# Editing a minibinder against a CoA-binding domain

The target is a CoA-binding domain-containing protein from Alphaproteobacteria, possibly just one domain of the full protein.

Target sequence: MIHDPITPPSDDDFRRILTRTRTVACVGVSMNTVRPSYYVARYLSLKGKTVIPVNPGHAGKTLFGQTVRASLADIPEPVDMLDIFRRSEAVPEVVDAALEALPGLKVIWMQIGVTHPEAAAKARAAGIEVIQDRCPKIEYQRLFGELRMGGFNTGVISSKL

Its binding site mixes hydrophobic residues, including Pro36, Tyr39, Ile112 and Ile138, with charged ones such as Arg35, Arg86, Asp133, Glu139 and Arg142. The binder has 63 residues and three helices.

Starting binder: DEIYEIAKELAYEIYDNESSEGGLSSKIMLEAIKSRFEDEEDKKKVEELFEEVVYEELIGDDQ

Computed backbone of the complex, before any changes:
Amino acid sequence: MIHDPITPPSDDDFRRILTRTRTVACVGVSMNTVRPSYYVARYLSLKGKTVIPVNPGHAGKTLFGQTVRASLADIPEPVDMLDIFRRSEAVPEVVDAALEALPGLKVIWMQIGVTHPEAAAKARAAGIEVIQDRCPKIEYQRLFGELRMGGFNTGVISSKL
Amino acid sequence: DEIYEIAKELAYEIYDNESSEGGLSSKIMLEAIKSRFEDEEDKKKVEELFEEVVYEELIGDDQ
Repeated sequence: MIHDPITPPSDDDFRRILTRTRTVACVGVSMNTVRPSYYVARYLSLKGKTVIPVNPGHAGKTLFGQTVRASLADIPEPVDMLDIFRRSEAVPEVVDAALEALPGLKVIWMQIGVTHPEAAAKARAAGIEVIQDRCPKIEYQRLFGELRMGGFNTGVISSKL
Repeated sequence: DEIYEIAKELAYEIYDNESSEGGLSSKIMLEAIKSRFEDEEDKKKVEELFEEVVYEELIGDDQ
């Protein structure tokens, strides 16, 4: 097991966060369309969120109508949610950067398989809500009473389908 | 490795499909993948590979 048990937020907390969030910074975004680190971000963009991809290895490229940023400090606008697609060991440095660069940040959301209780506690001490080991695409689909984007949940899944 | 490739495909399938009423976490995903194997030795192998599947295939750490 790659994590200890984590208490999830309530469904009401998920609904509030997902409804309220307008601007998302996605750290660790991939250019490979079959990866969740690509298509989760794309999904949020299709749901009307402004999604700012952050990855120093892809800085300057275009995704979701946005320029990929090299760092959180390069984001030119307020961010409501930080969505983290990084190994758990990298989370503390991402949280530290967010606390410095994103003064209006309301939520840090660590993806499935990404957990760091100590970094989560640090962010919470700064007044930021933290979700670990969950996916905003999956929770959105579940909680808003909708089919997934049908078979159009694209860029994931082998040619066997 | 055959078990790895099957676990990878199942992880993507689980990620893509409608989740259960409780949502999806890494623990729920692991148990769902294990349930697709009958052999206890294969289930144990899945447990050993799962962290690699998550980090290499789902997270794709390319920093």

Every structure and binding outcome here is a computer prediction, not a measurement. Each round applies several edits to the parent sequence, meaning the best binder so far.

## Round 1: Leu24Thr + Asp61Tyr + Asp62Phe

Binder Leu24, in the loop after helix 1, rests on target Ile112 and Ile138, and its backbone hydrogen-bonds to target Glu139. In the binder's tail, Asp61 forms a salt bridge with target Arg86, and Asp62 hydrogen-bonds to target Asn55 and His58.

Versus the parent sequence, this variant is predicted to bind worse and is dropped. The binder shifts. Thr24 keeps leucine's partners and Tyr61 lies against target Gly28 and Arg86, but Phe62 finds no lasting contact. Losing the tail's polar bonds may be the cost.

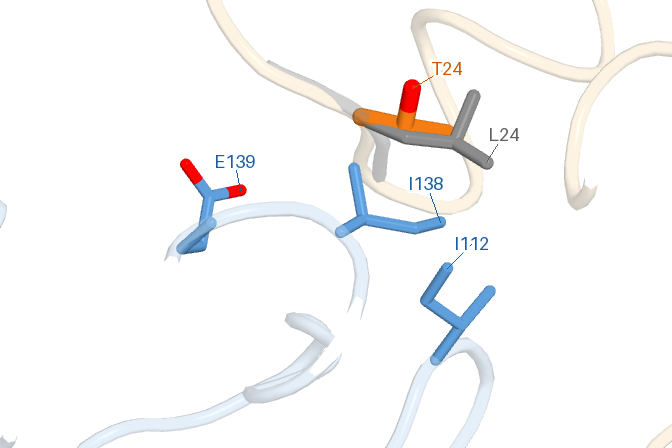
Leu24Thr beside target Ile112, Ile138 and Glu139, with the old side chain gray, the new one orange and target residues blue. Each close-up shows one of several predicted models, with close polar atoms joined by dashes; some don't hold up in repeat predictions, and the text doesn't count them.

## Round 2: Ser25Val + Leu30Ile + Glu57Trp

The binder's Ser25 grazes target Ile112, Asp133 and Arg134, while Leu30, in helix 2, has no regular partner. Glu57, in helix 3, brushes target Arg35 and Pro36.

When these edits are introduced, the predicted complex is far weaker, with no reliable placement. Tryptophan may be too bulky at 57, though that is only a guess. The parent sequence stays.

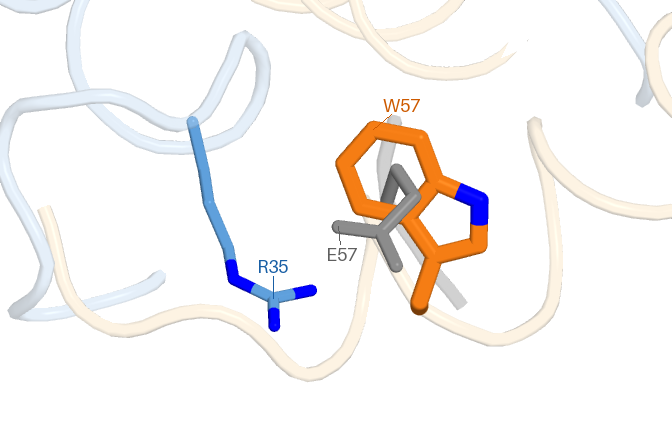
Glu57Trp overlaid on the parent's pose, near target Arg35.

## Round 3: Leu24Trp + Ser25Gly + Glu56Lys

Binder Leu24 covers the two target isoleucines, with Ser25 at their edge. Glu56, in helix 3, lightly touches target Arg35 and Arg87.

If tested, this variant should come out far behind the parent sequence, and it is discarded. No convincing complex emerges. Tryptophan could crowd the isoleucines, or lysine could repel the arginines.

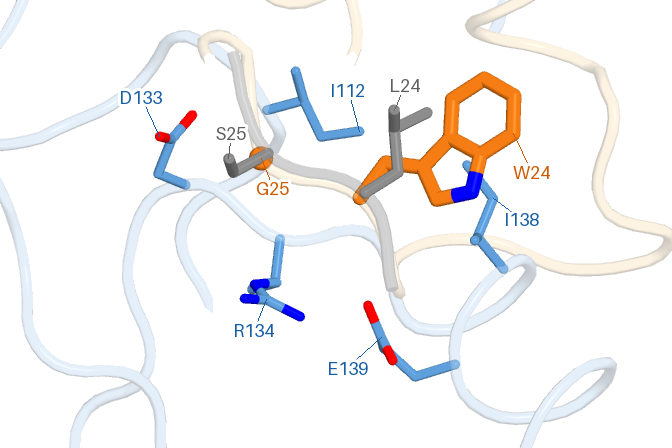
Leu24Trp + Ser25Gly on the parent's pose, with target Ile112, Asp133, Arg134, Ile138 and Glu139.

## Round 4: Glu9Asp + Asn17His + Ser26Glu + Leu30Ala

Binder Ser26, in helix 2, hydrogen-bonds to target Asp133 through both backbone and side chain. Asn17, in helix 1, skims target Arg148, while Glu9 and Leu30 make no lasting contact.

Built from the parent sequence, this variant is predicted to be much the weaker binder and is set aside. Its position is unresolved. Glutamate at 26 would replace a hydrogen-bond donor with a charge that repels the target's aspartate.

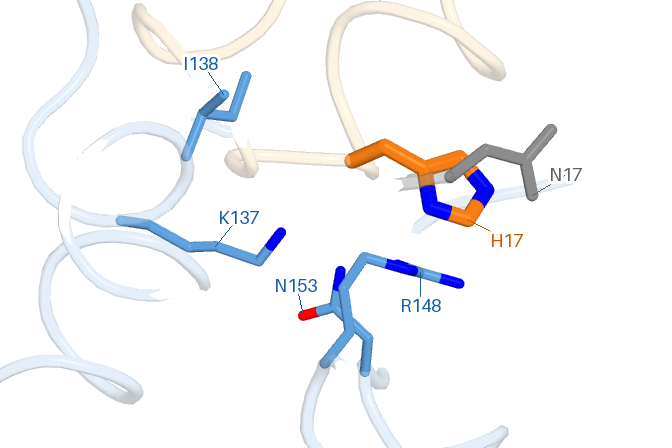
Asn17His on the parent's pose, with target Lys137, Ile138, Arg148 and Asn153.

## Round 5: Glu18Arg + Leu24Lys + Leu58Phe

The binder's loop residue Glu18 grazes target Arg148, and Leu24 sits on the isoleucines. Leu58, in helix 3, leans on target Pro36.

Applied to the parent sequence, these edits are predicted to strongly disfavor binding and are not kept. Arg18 and Phe58 retain their predecessors' partners. Lys24 gives up both isoleucines and Glu139 for a backbone bond to target Arg134, and binder Glu21 and Gly22 lose their backbone bonds. A charge probably suits this hydrophobic patch poorly.

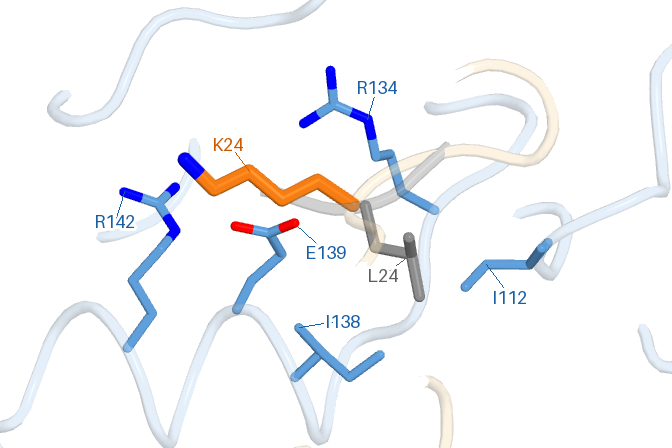
Leu24Lys with target Ile112, Arg134, Ile138, Glu139 and Arg142.

## Round 6: Asn17Tyr + Ser26Leu + Leu58Val

Binder Asn17 just reaches target Arg148, Ser26 bonds to target Asp133, and Leu58 touches target Pro36.

Versus the parent sequence, the trio is predicted to bind far worse, without a credible pose, so it is dropped. Like glutamate, leucine lacks serine's hydroxyl, suggesting that bond matters, though positions 17 and 58 may contribute.

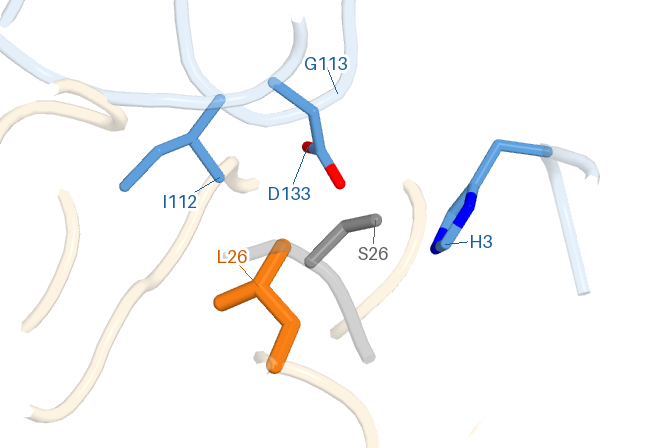
Ser26Leu on the parent's pose, with target His3, Ile112, Gly113 and Asp133.

## Round 7: Tyr15Leu + Asp16Met + Glu18Asp + Ser19Trp

Binder Tyr15, in helix 1, nestles among target Pro36, Tyr39, Val40, Ile112, Cys135 and Ile138 and hydrogen-bonds to Gln111. Asp16 holds target Arg148 by a salt bridge and a backbone bond. Glu18 brushes that arginine, and Ser19 has no regular partner.

With these edits, the modelled complex is far weaker and has no dependable arrangement. Leucine may fill the pocket less well than a flat ring. The parent sequence is unchanged.

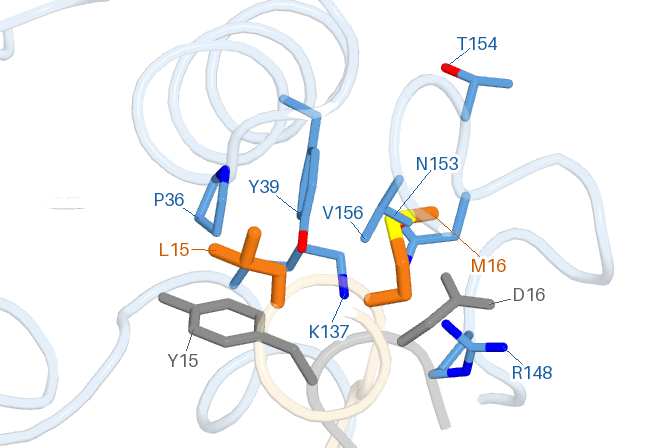
Tyr15Leu + Asp16Met on the parent's pose, with target residues including Pro36, Tyr39 and Arg148.

## Round 8: Glu9Lys + Tyr15Phe + Asp16Met + Glu57Ala

Binder Glu9 is unengaged, Tyr15 fills its pocket, Asp16 pairs with target Arg148, and Glu57 skims target Arg35 and Pro36.

If tested, this variant should come out ahead, so it becomes the parent sequence. Phe15 keeps most of the pocket contacts but loses Tyr39 and the Gln111 bond. Met16 settles on target Tyr39, Ala57's backbone bonds to target Arg35, and Lys9 stays free. Binder Tyr12 also gains target Val34 and Pro36. The added packing may outweigh the lost salt bridge, and Asp16Met now seems unlikely to explain round 7 alone.

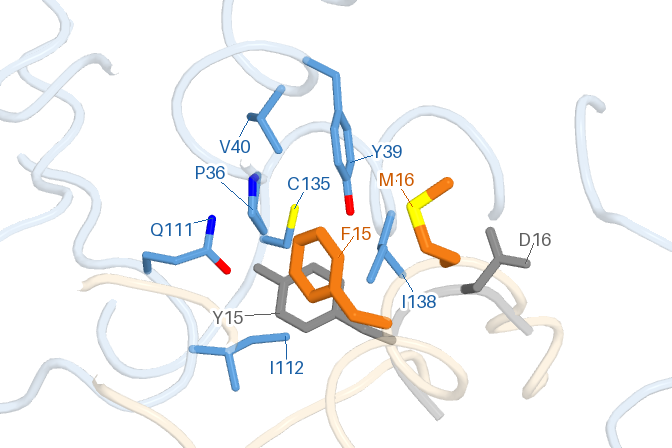
Tyr15Phe + Asp16Met with target residues including Pro36, Tyr39, Gln111 and Ile138.

## Round 9: Ser35Pro + Phe37Thr + Asp42Tyr + Ala57Gly

Of these binder residues, only Ala57 consistently touches the target, through its backbone bond to Arg35.

This variant is predicted to be a much weaker binder than the parent sequence and goes no further. Its placement is uncertain. Proline in helix 2 and glycine in helix 3 could destabilize the binder's own fold.

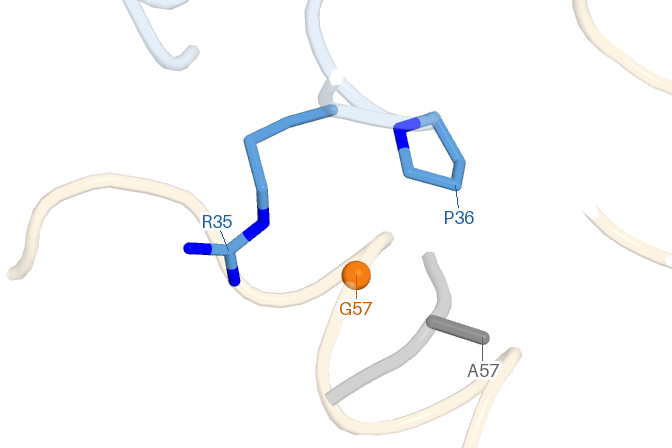
Ala57Gly beside target Arg35 and Pro36.

## Round 10: Gly22Asp + Ser35Phe + Arg36Gln

The binder's loop residue Gly22 grazes target Arg134 and Arg142. Its Ser35 and Arg36, in helix 2, have no lasting partners.

Applied to the parent sequence, these edits are expected to heavily disfavor binding and are discarded. No trustworthy pose results, and the old contacts do not explain why.

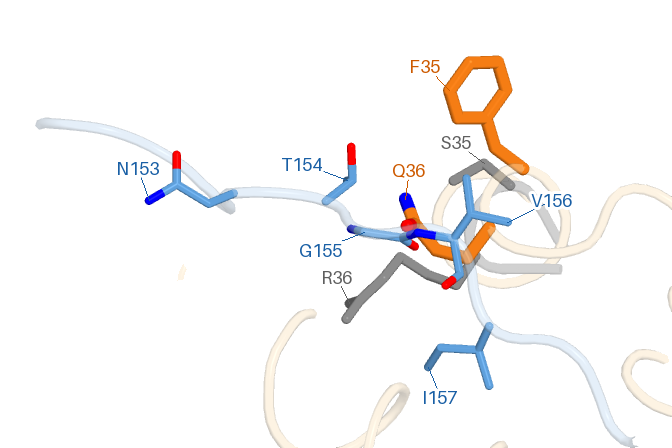
Arg36Gln + Ser35Phe on the parent's pose, beside target Asn153 through Ile157.

## Round 11: Phe15His + Gly23Pro + Lys27Ala

Binder Phe15 occupies the pocket without a hydrogen bond. Gly23, in the loop, brushes target Arg134, Glu139 and Arg142, and Lys27, in helix 2, skims target Asp133.

Versus the parent sequence, this variant is predicted to bind better and replaces it. His15 sits against target Pro36, Tyr39 and Ile138 and hydrogen-bonds to Tyr39 and Gln111. Pro23 rests on target Arg142, though binder Glu21 loses its bond there, and Ala27 remains marginal. A polar ring and a stiffer loop could both help.

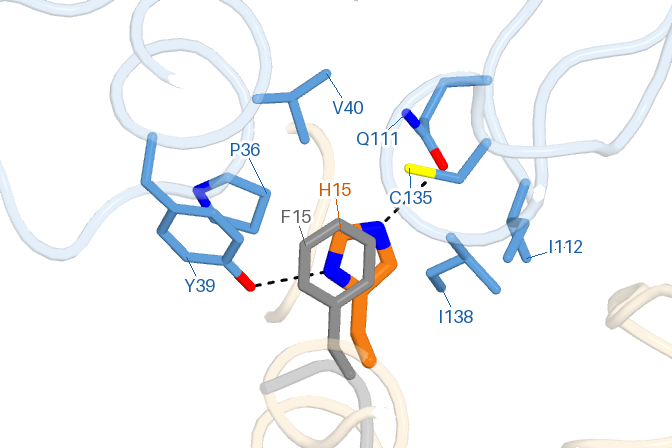
Phe15His with target residues including Pro36, Tyr39, Gln111 and Ile138.

## Round 12: Met16Leu + Ala27Ile + Leu58Met

Binder Met16 lies on target Tyr39, Ala27 grazes target Ile2 and Asp133, and Leu58 now spans target Pro36 and Ile112.

When these edits are introduced, the predicted complex is far weaker, with no settled pose. All three stay hydrophobic, so shape may be the problem. The parent sequence stands.

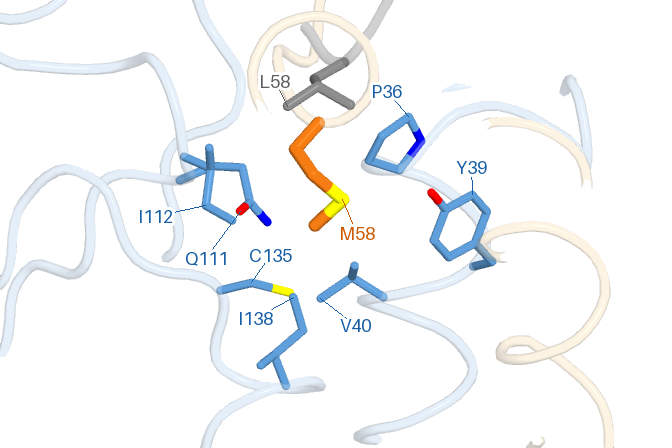
Leu58Met with target residues including Pro36, Tyr39 and Ile112.

## Round 13: Glu18Lys + Leu24Phe + Glu51Ser

Binder Glu18 has no steady partner, and Leu24 holds the isoleucines and Glu139 on the target. Glu51, in helix 3, sits near the like-charged target Glu89.

If tested, this variant should come out about level with the parent sequence, which is retained. Phe24 keeps leucine's contacts, Lys18 reaches target Ile138, and Ser51 removes the charge pairing without gaining a partner. Position 24 apparently accepts phenylalanine, while relieving the repulsion brings no evident net gain.

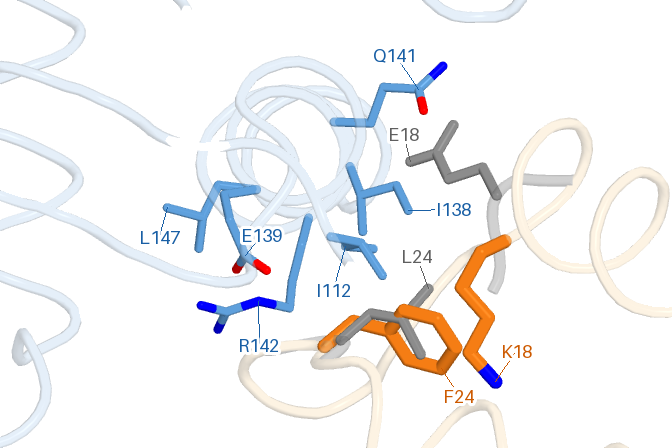
Leu24Phe + Glu18Lys with target residues including Ile112, Ile138 and Glu139.

## Round 14: Glu18Ser + Tyr55Val + Leu58Ala

Binder Glu18 is unengaged. In helix 3, Tyr55 lies against target Arg87 and Leu58 against target Pro36 and Ile112.

This variant is computed to be a far weaker binder than the parent sequence and is dropped. Ser18 touches target Ile138, but Val55 loses contact and Ala58 only skims the surface. The binder shifts, and its Tyr12 loses the bond to target Val34. The smaller side chains probably leave helix 3 poorly seated.

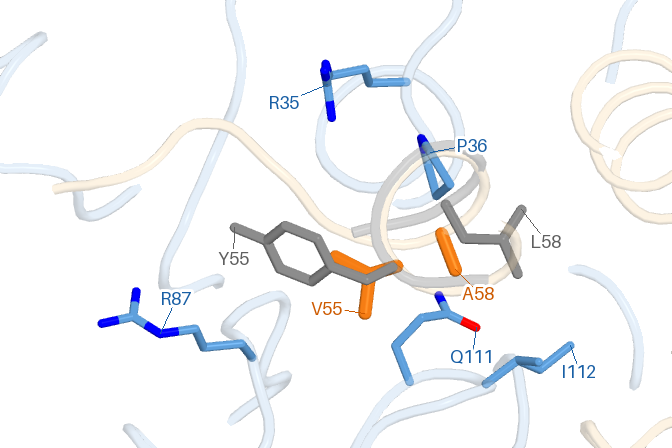
Leu58Ala + Tyr55Val with target Arg35, Pro36, Arg87, Gln111 and Ile112.

## Round 15: Glu18Tyr + Gly22Glu + Gly60Arg

All three are binder loop residues. Glu18 has no regular partner, Gly22 grazes target Arg142, and Gly60 brushes target Arg35.

Applied together, these edits are predicted to favor binding and enter the parent sequence. Tyr18 rests on target Ile138, Arg60's backbone bonds to target Arg35, and Glu22 remains peripheral. Binder Glu21 regains its bond to target Arg142, and Asp61 engages target Ser30. Lysine and serine at 18 also reached Ile138, so that contact alone may not explain the gain. Replacing two glycines could steady the loops.

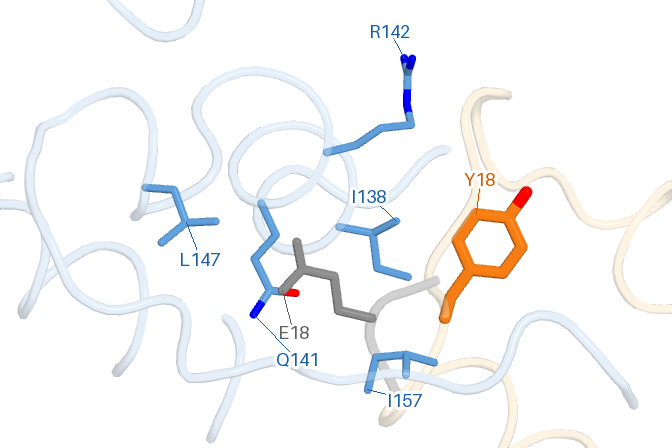
Glu18Tyr with target Ile138, Gln141, Arg142, Leu147 and Ile157.

## Round 16: Ala11Val + Ser20Gly + Glu38Ala

Binder Ala11, in helix 1, and Glu38, in a loop, make no lasting target contact. Ser20, also in a loop, just reaches target Arg142.

Versus the parent sequence, this variant is predicted to bind about equally well and is not adopted. The new residues stay just as peripheral, which probably explains the tie, although binder Met29 picks up target Ile112.

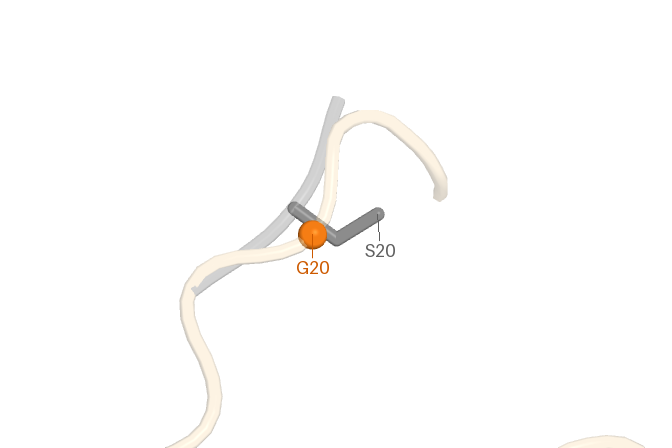
Ser20Gly, with no target residue close enough to draw.

## What this target wants

The best design comes from round 15 and is predicted, with a confident interface, to bind far better than the start. It carries Glu9Lys + Tyr15His + Asp16Met + Glu18Tyr + Gly22Glu + Gly23Pro + Lys27Ala + Glu57Ala + Gly60Arg.

Final binder: DEIYEIAKKLAYEIHMNYSSEEPLSSAIMLEAIKSRFEDEEDKKKVEELFEEVVYEALIRDDQ

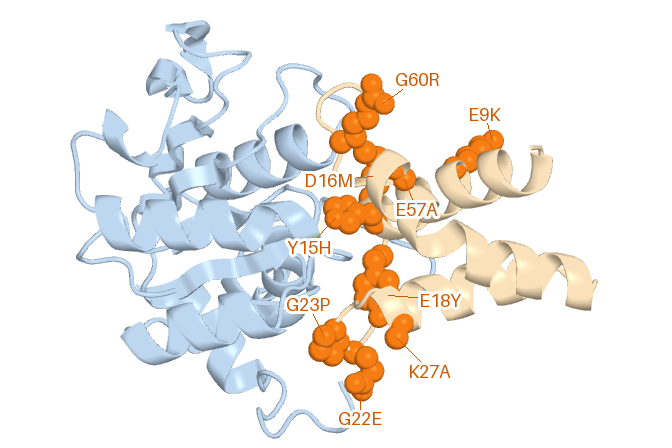
The final complex, with the target pale blue, the binder pale orange and side chains changed from the start as orange spheres.

Since edits always come in groups, individual preferences are inferences. In helix 1, the predictions favor a ring at binder position 15, with histidine able to bond to target Tyr39 and Gln111, flanked by Tyr12 and Met16 against Tyr39. In the following loop, they favor Pro23 on target Arg142 and leucine or phenylalanine at 24 over target Ile112 and Ile138. Position 26 appears to need serine's small hydroxyl side chain for target Asp133.

In helix 3, the predictions favor Tyr55 on target Arg87, Leu58 on target Pro36 and Ile112, and Ile59 against target Phe85 and Val114. Binder Glu56, Ala57 and Arg60 hold target Arg35 through backbone bonds, while polar Asp61 meets target Ser30, Asn55 and His58.

The predictions argue against leucine at 15, lysine or tryptophan at 24, replacing Ser26 or Leu58, trading the tail's aspartates for aromatics, and putting proline or glycine into the helices.